Interviewer: What is the target?

Designer: YkuD, an L,D-transpeptidase from Bacillales, or possibly one domain of it. The site combines an exposed strand with neighbouring loops rich in aromatic and basic residues.

Interviewer: The target reads: MKWILSLLLMLPLWPLQVQAQPQSVKPGDPFIIINKANNKLAFIDDNEVKEILPVGTGKSQELTPEGIFTVKVKAVNPYYRKKNIPGGDPRNPLGSRWIGFDARNTDGRIYGIHGTNQPSSIGKYISNGCVRMHKSDVERLYEKVPIGTKVLITISNEDFKTLAKKNGAIK

The starting binder, a 66-residue minibinder, reads: EEEDYDDFEFSYTDVIIDGKPYVELYIRIGKRYYYFMLDEDGKIVFSKIRDDDDDDDDDDDFLRYV

The two are predicted to dock like this:
Amino acid sequence: MKWILSLLLMLPLWPLQVQAQPQSVKPGDPFIIINKANNKLAFIDDNEVKEILPVGTGKSQELTPEGIFTVKVKAVNPYYRKKNIPGGDPRNPLGSRWIGFDARNTDGRIYGIHGTNQPSSIGKYISNGCVRMHKSDVERLYEKVPIGTKVLITISNEDFKTLAKKNGAIK
Amino acid sequence: EEEDYDDFEFSYTDVIIDGKPYVELYIRIGKRYYYFMLDEDGKIVFSKIRDDDDDDDDDDDFLRYV
Repeated sequence: MKWILSLLLMLPLWPLQVQAQPQSVKPGDPFIIINKANNKLAFIDDNEVKEILPVGTGKSQELTPEGIFTVKVKAVNPYYRKKNIPGGDPRNPLGSRWIGFDARNTDGRIYGIHGTNQPSSIGKYISNGCVRMHKSDVERLYEKVPIGTKVLITISNEDFKTLAKKNGAIK
Repeated sequence: EEEDYDDFEFSYTDVIIDGKPYVELYIRIGKRYYYFMLDEDGKIVFSKIRDDDDDDDDDDDFLRYV
């Protein structure tokens, strides 16, 4: 009788293991696309392009790596360690929010989407690699983006709906 | 009149790392910097102390938000 119960518990789990989870985004998942061709970010959710927002990116193409990354770290009023500037200080170049991702096998504390103390830099190729946003935009995005959200960074002539479909976030 | 350490600063940052919440404490007293990472139970899980004169970019334990 004991071995029958153990066997029954093991049988239901086998089919789930065979259907390993896909590594790509699923329709309806939150998803971020950053197109360096036009310095725009799209937030995808609920099978739709919800917002298209201006960003600043790296001075050169290699500084902001292309690829699909995962959000690993989120922070409110991030401390700027390089210059020891407290979170919330007007001199802090990170602004009010940090959404960090694992570009180049990092842990989400080196590369990220964040605010800025220089709003004139938005729309330009001027950062050391991170993605800059206006304060209100990053605060709104932060509330909608859970840990584990996928981030596509690319250079493309395609629109965001087409990019989202190719990556599985929109049907 | 000024305190014994005129350049006292305190800052904290709410951080979520892989779905787990932490608090980062940043304290400066004069030229010395103290860093503490606390878990949700208030336990220190990491700490570091440095002088301002040691402030360079080759310390990989200080992640840059860039």

How do they meet?

Designer: The binder's first strand pairs with target K72, K74 and V76, while its tail lies among the loops. All structures and outcomes here come from comparing computed models, and none is measured. Each trial is judged against the reference, the best design so far.

Interviewer: Could I to H at position 17 and D to Q at 18 tighten the binder's hold?

Designer: No, the predicted hold is looser. H17 still rests on target V73, and Q18 keeps the backbone hydrogen bond to target K72. Polar histidine may suit valine less than isoleucine does, but the contacts don't settle it.

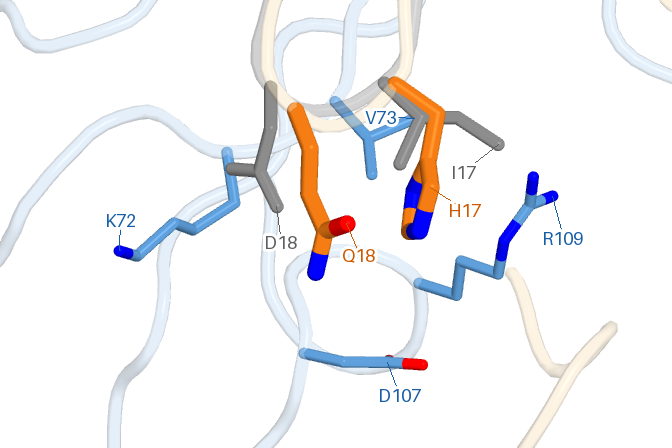
I to H at 17 and D to Q at 18 near target K72 and V73, with old side chains gray, new ones orange and target residues blue. In every panel, a dashed line is a polar contact in that particular model; a bond that most other predictions lack is treated as absent in the text.

Interviewer: True or false: Y to W at position 26, D to Q at 61 and F to L at 62 would favor binding.

Designer: False; they disfavor predicted binding. W26 reaches target R81 as well as Y79, but L62 gives up phenylalanine's packing on R81, and binder Y65 leaves target L94. Q61 makes no lasting contact. The tail's losses may outweigh the larger ring's gain.

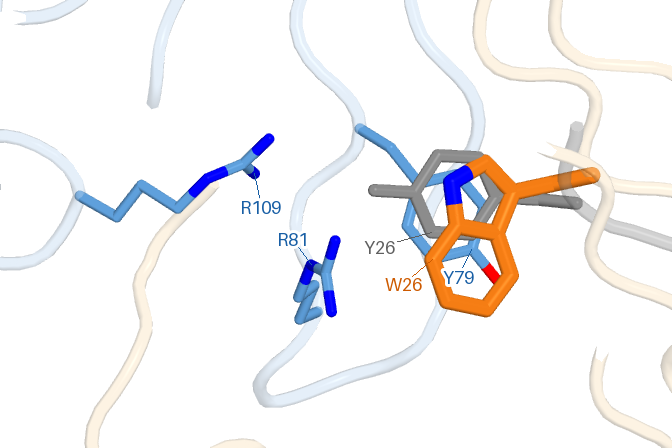
Y to W at 26, with target Y79, R81 and R109.

Interviewer: Does binding survive E to W at position 24 and D to Q at 61?

Designer: No, predicted binding weakens sharply, with no reliable placement of the binder. E24, on the second strand, forms a salt bridge with target R109 that tryptophan cannot make. That is the likelier cause, since D61 has no stable contact.

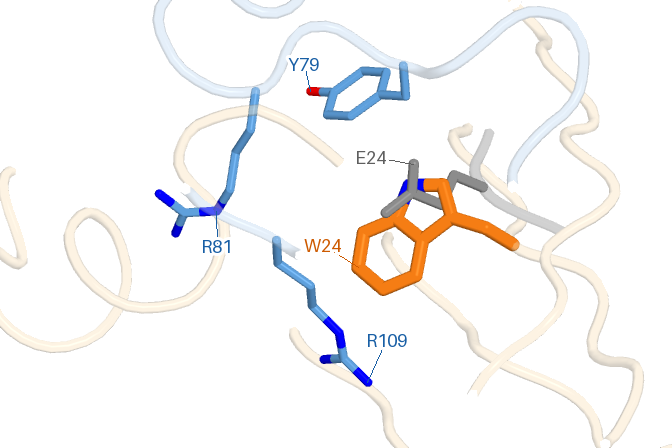
E to W at 24, with target Y79, R81 and R109.

Interviewer: Could F to G at position 62, L to Y at 63 and Y to K at 65 tighten the hold?

Designer: Yes, the modelled hold is tighter, and this becomes the reference. L63 only grazes the target, whereas Y63 settles against target A75, P78, W98 and R109, largely replacing Y65. Binder R64 gains a backbone bond to R109, while G62 and K65 touch little. The aromatic ring may fit better from here, helped by glycine's flexibility, though no substitution is isolated.

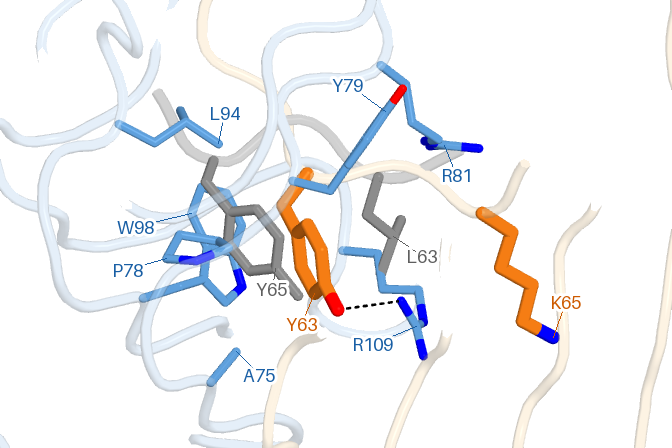
L to Y at 63 and Y to K at 65, with target A75, P78, W98 and R109.

Interviewer: True or false: S to R at position 11, I to D at 16 and D to Q at 56 would favor binding.

Designer: False; predicted binding is strongly disfavored, and the pose becomes uncertain. In the reference, S11 lies against target P86, I16 against target I147, and D56 hardly participates. Bulk at 11 or charge beside a hydrophobic residue could be responsible.

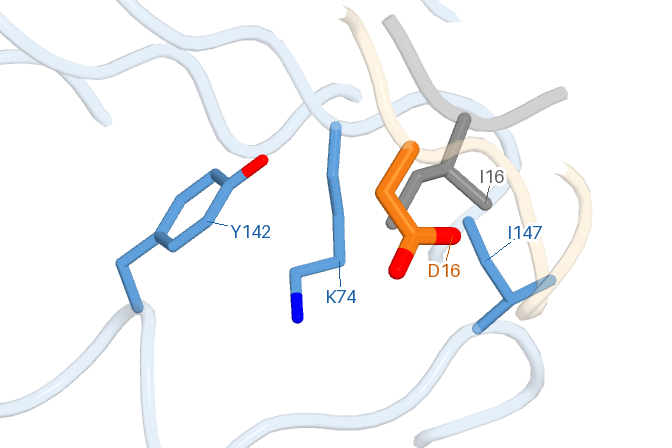
I to D at 16, with target K74, Y142 and I147.

Interviewer: Does binding survive D to L at position 18 and R to E at 64?

Designer: No, it is predicted to weaken greatly. L18 retains the bond to target K72, but E64 loses arginine's backbone bond to target R109 and its packing on I110. The binder shifts, and its Y63 leaves A75 and R109, suggesting that R64 helps seat the tail.

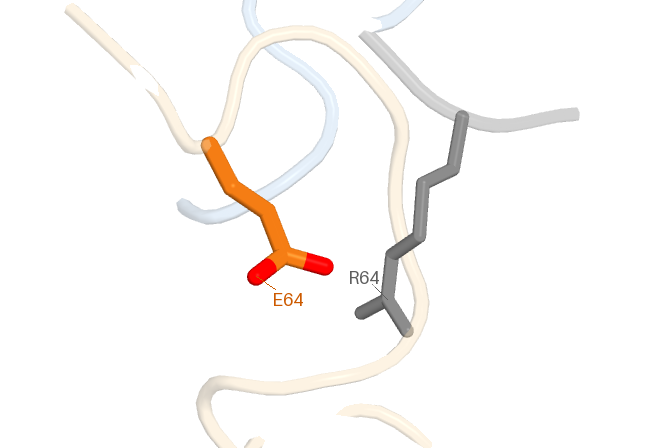
R to E at 64, with no target residue near enough to draw.

Interviewer: Could T to Y at position 13, Y to Q at 63 and R to D at 64 tighten the hold?

Designer: No, the computed hold is far looser, with no dependable pose. The substitutions remove T13, which hydrogen-bonds to the backbone of target N77, and two tail residues that grip the target. Any of these could matter.

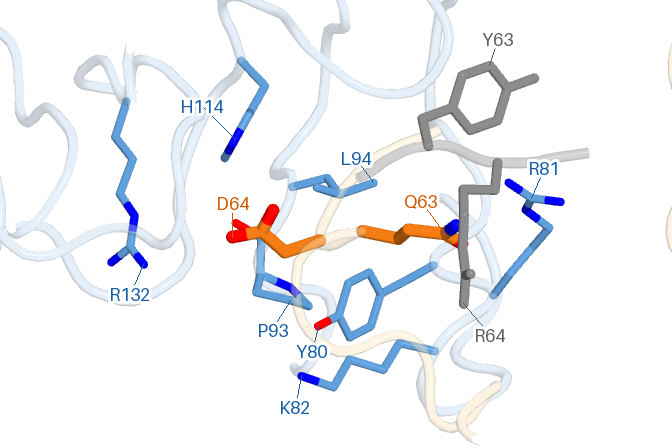
Y to Q at 63 and R to D at 64, with target Y80, R81 and L94.

Interviewer: True or false: D to N at position 53 and D to E at 56 would favor binding.

Designer: False; predicted binding is about unchanged, so the reference stays. These loop aspartates merely brush target N84 and R81, and their replacements make no lasting contact. Elsewhere, binder D14 gains packing on target V76 while R64 loses its backbone bond.

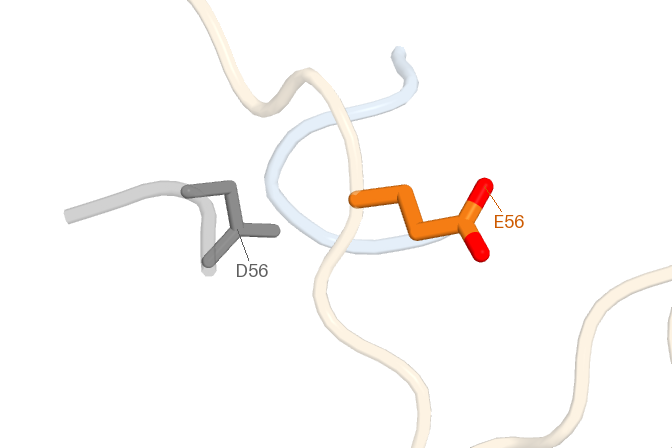
D to E at 56, with no target residue near enough to draw.

Interviewer: Does binding survive E to Q at position 24 and D to P at 60?

Designer: No, modelled binding weakens severely, and no convincing pose emerges. Glutamine resembles glutamate but lacks the charge that pairs with target R109. D60 has no stable contact, though proline could constrain the tail.

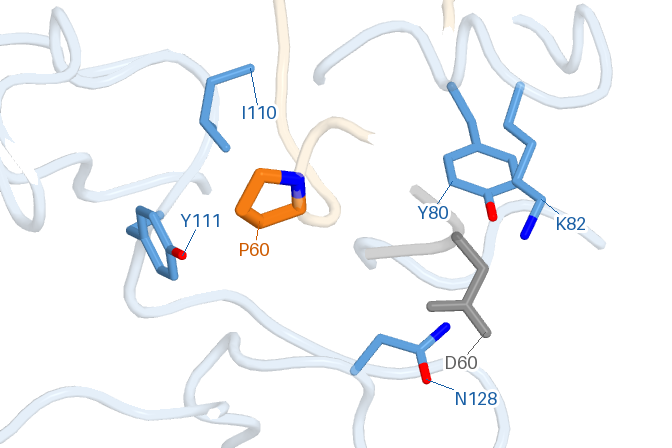
D to P at 60, with target Y80, K82 and I110.

Interviewer: Could D to K at position 14 and G to Y at 62 tighten the hold?

Designer: No, the predicted hold is much looser and the placement uncertain. D14 pairs with target V76 through its backbone, which lysine could also do. Added positive charge may be unwelcome at this basic site, or tyrosine may crowd the tail beside target R109 and I110.

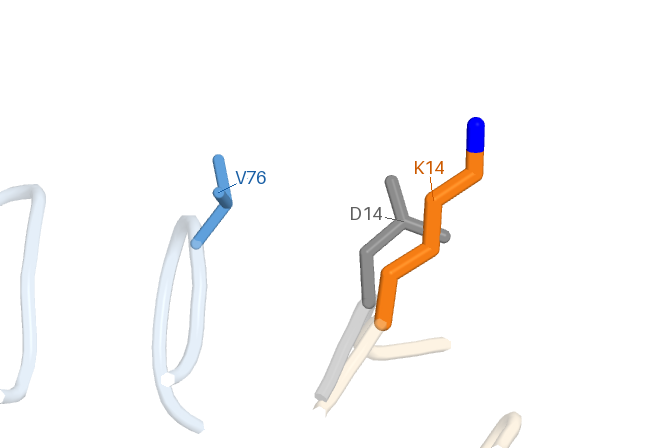
D to K at 14, with target V76.

Interviewer: True or false: Y to V at position 26, D to N at 57 and K to E at 65 would favor binding.

Designer: False; they heavily disfavor computed binding. V26 still touches target Y79, E65 finds target Y80, and N57 stays uninvolved. However, binder S11, T13 and R50 lose their contacts with P86, N77 and N84. Perhaps valine supports that region less well than tyrosine.

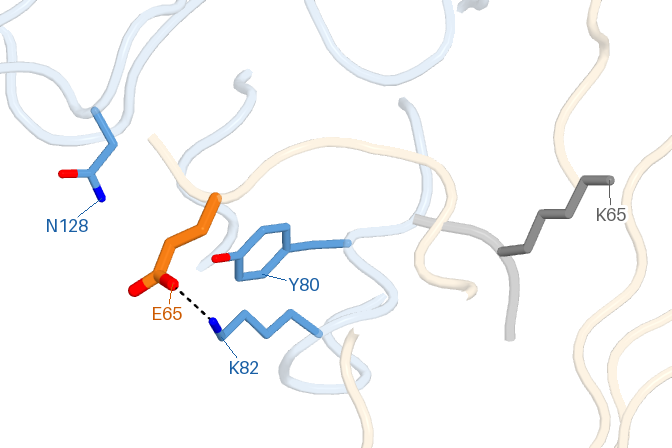
K to E at 65, with target Y80, K82 and N128.

Interviewer: Does binding survive D to V at position 18 and D to E at 53?

Designer: No, it weakens markedly in the prediction. V18 only skims target K72 and I147, losing the backbone bond, E53 drifts from target N84, and binder R64 leaves I110. These modest changes don't fully explain the drop.

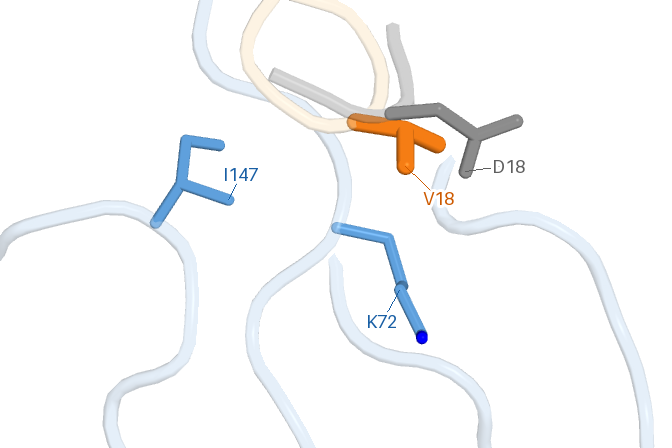
D to V at 18, with target K72 and I147.

Interviewer: Could Y to L at position 26, Y to D at 63 and R to I at 64 tighten the hold?

Designer: No, the expected hold is far looser, without a trustworthy pose. The rings against target Y79 and W98 both go, as does the arginine against I110. Aspartate seems a poor match for the largely nonpolar patch Y63 covers.

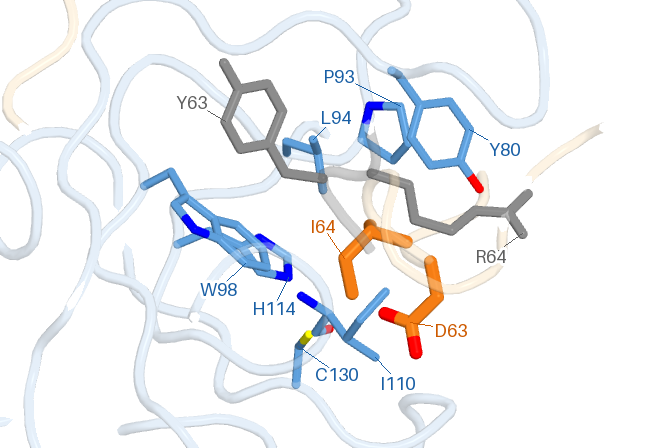
Y to D at 63 and R to I at 64, with target L94, W98 and I110.

Interviewer: True or false: E to D at position 24 and Y to N at 63 would favor binding.

Designer: False; predicted binding suffers greatly. D24 preserves the salt bridge to target R109, but N63 abandons tyrosine's patch and just brushes target I110. Binder R64 also loses its backbone bond. The missing ring is the stronger suspect.

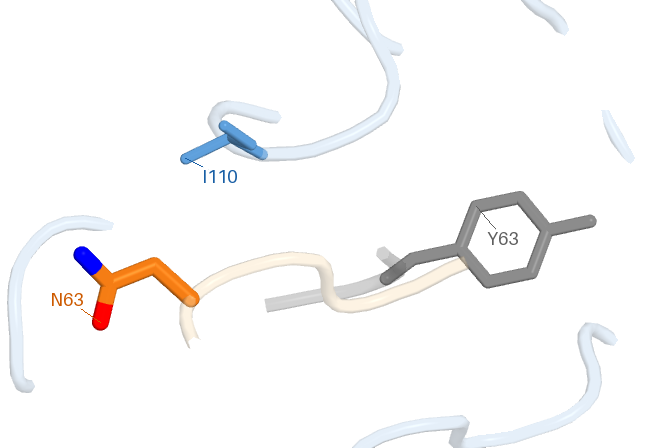
Y to N at 63, with target I110.

Interviewer: Does binding survive D to E at position 60 and Y to A at 63?

Designer: No, modelled binding is much weaker. Both new residues make only glancing contacts, near target K82. The pose shifts, binder V66 moves onto target W98, and R64 comes away from R109 and I110. Alanine is probably too small to anchor the tail.

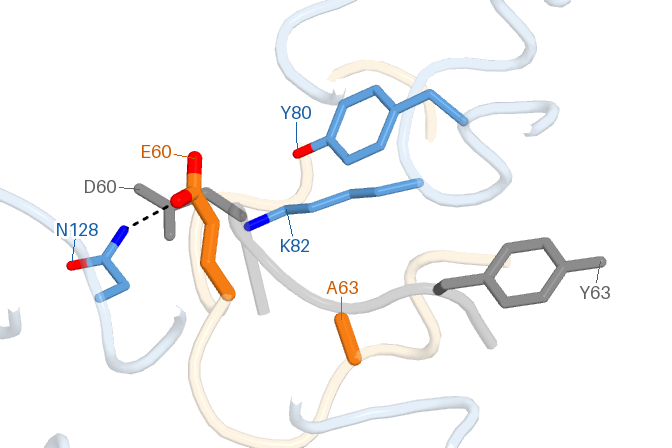
Y to A at 63 and D to E at 60, with target Y80, K82 and N128.

Interviewer: Could D to S at position 60 and V to A at 66 tighten the hold?

Designer: Yes, the predicted hold is tighter, making this the reference. Neither old residue has a lasting contact. S60 now grazes target R109, while A66 nestles against target Y80 and P93 and bonds to R132 through its backbone. Binder G62 and Y63 gain backbone bonds to R109 and Y79, although D18 loses its bond to K72. Smaller side chains may let the tail sit closer.

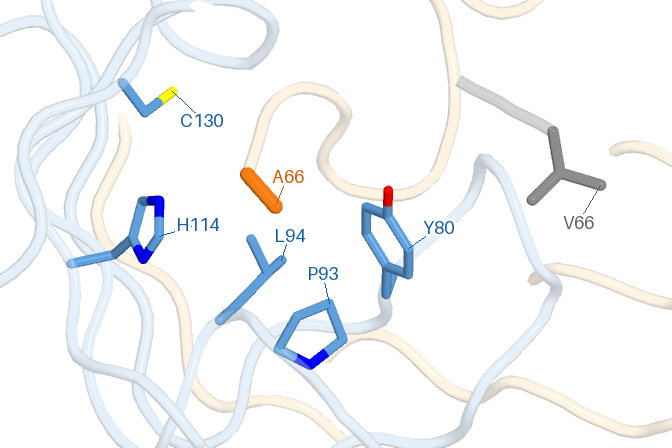
V to A at 66, with target Y80, P93 and L94.

Interviewer: True or false: E to D at position 24, Y to K at 35 and K to V at 65 would favor binding.

Designer: False; computed binding is strongly disfavored. D24 keeps its salt bridge, but K35 brings positive charge near target R109, which tyrosine only brushes. K65 by now engages target I110, Y111 and C130, whereas V65 keeps only C130. Repulsion and lost packing may both contribute.

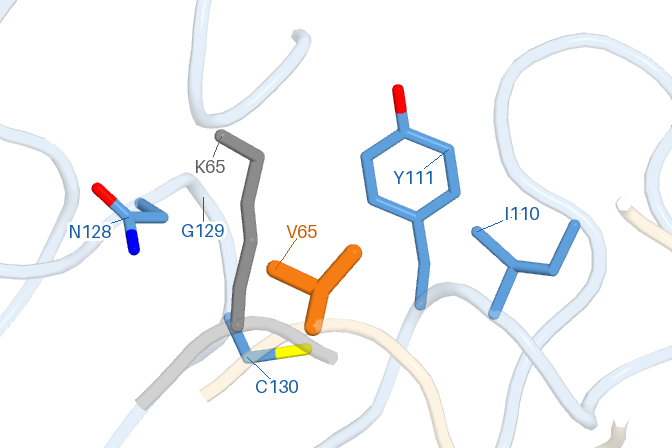
K to V at 65, with target I110, Y111 and C130.

Interviewer: Does binding survive E to S at position 9, D to N at 52 and D to F at 61?

Designer: No, it is predicted to weaken. S9 loses its faint contacts, and N52 still skims target N84. F61 trades a salt bridge with target R81 for packing on V73, A75, P78, W98 and R109. The pose shifts, and binder G62 loses its bond to R109. The new ring may compete with Y63 for that patch.

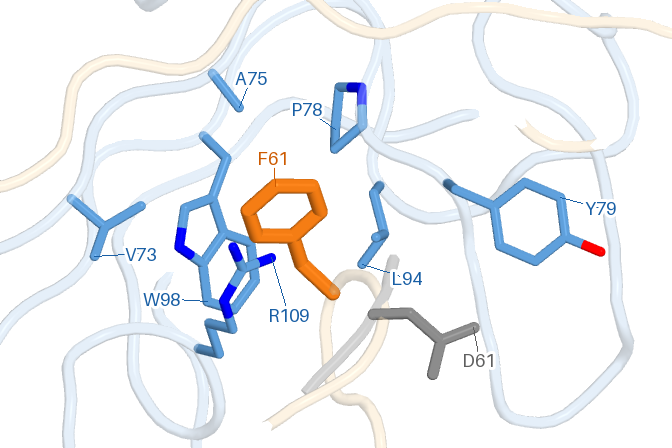
D to F at 61, with target A75, P78, W98 and R109.

Interviewer: Which design comes out best?

Designer: The one carrying S60, G62, Y63, K65 and A66, predicted to bind far better than the start, with a confidently modelled interface: EEEDYDDFEFSYTDVIIDGKPYVELYIRIGKRYYYFMLDEDGKIVFSKIRDDDDDDDDDSDGYRKA

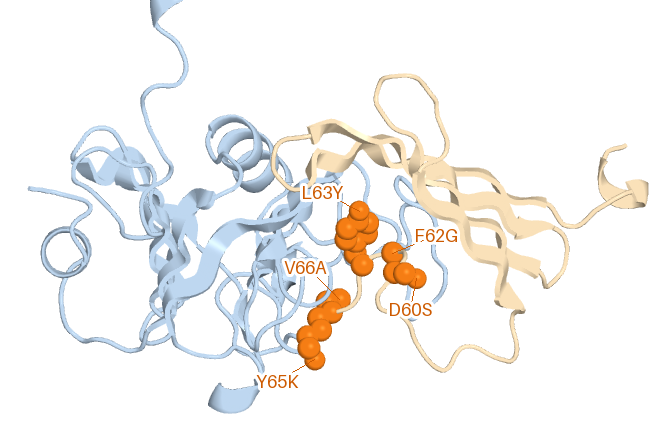
The final complex, target pale blue and binder pale orange, with side chains that differ from the start as orange spheres.

Interviewer: What does this target want from a binder?

Designer: Substitutions come in groups, so individual roles are inferred. The predictions favor a strand paired with target K74 and V76, with hydrophobic I16 and I17 against I147 and V73. They favor binder E24 facing target R109, Y26 on Y79, and D55 and D61 beside R81. In the tail, they favor aromatic Y63 against P78 and W98, long side chains at 64 and 65 along I110, and small residues at 60, 62 and 66. Avoid removing the ring at 63, adding a rival ring at 61, neutralizing position 24, or placing lysine at 35 beside target R109.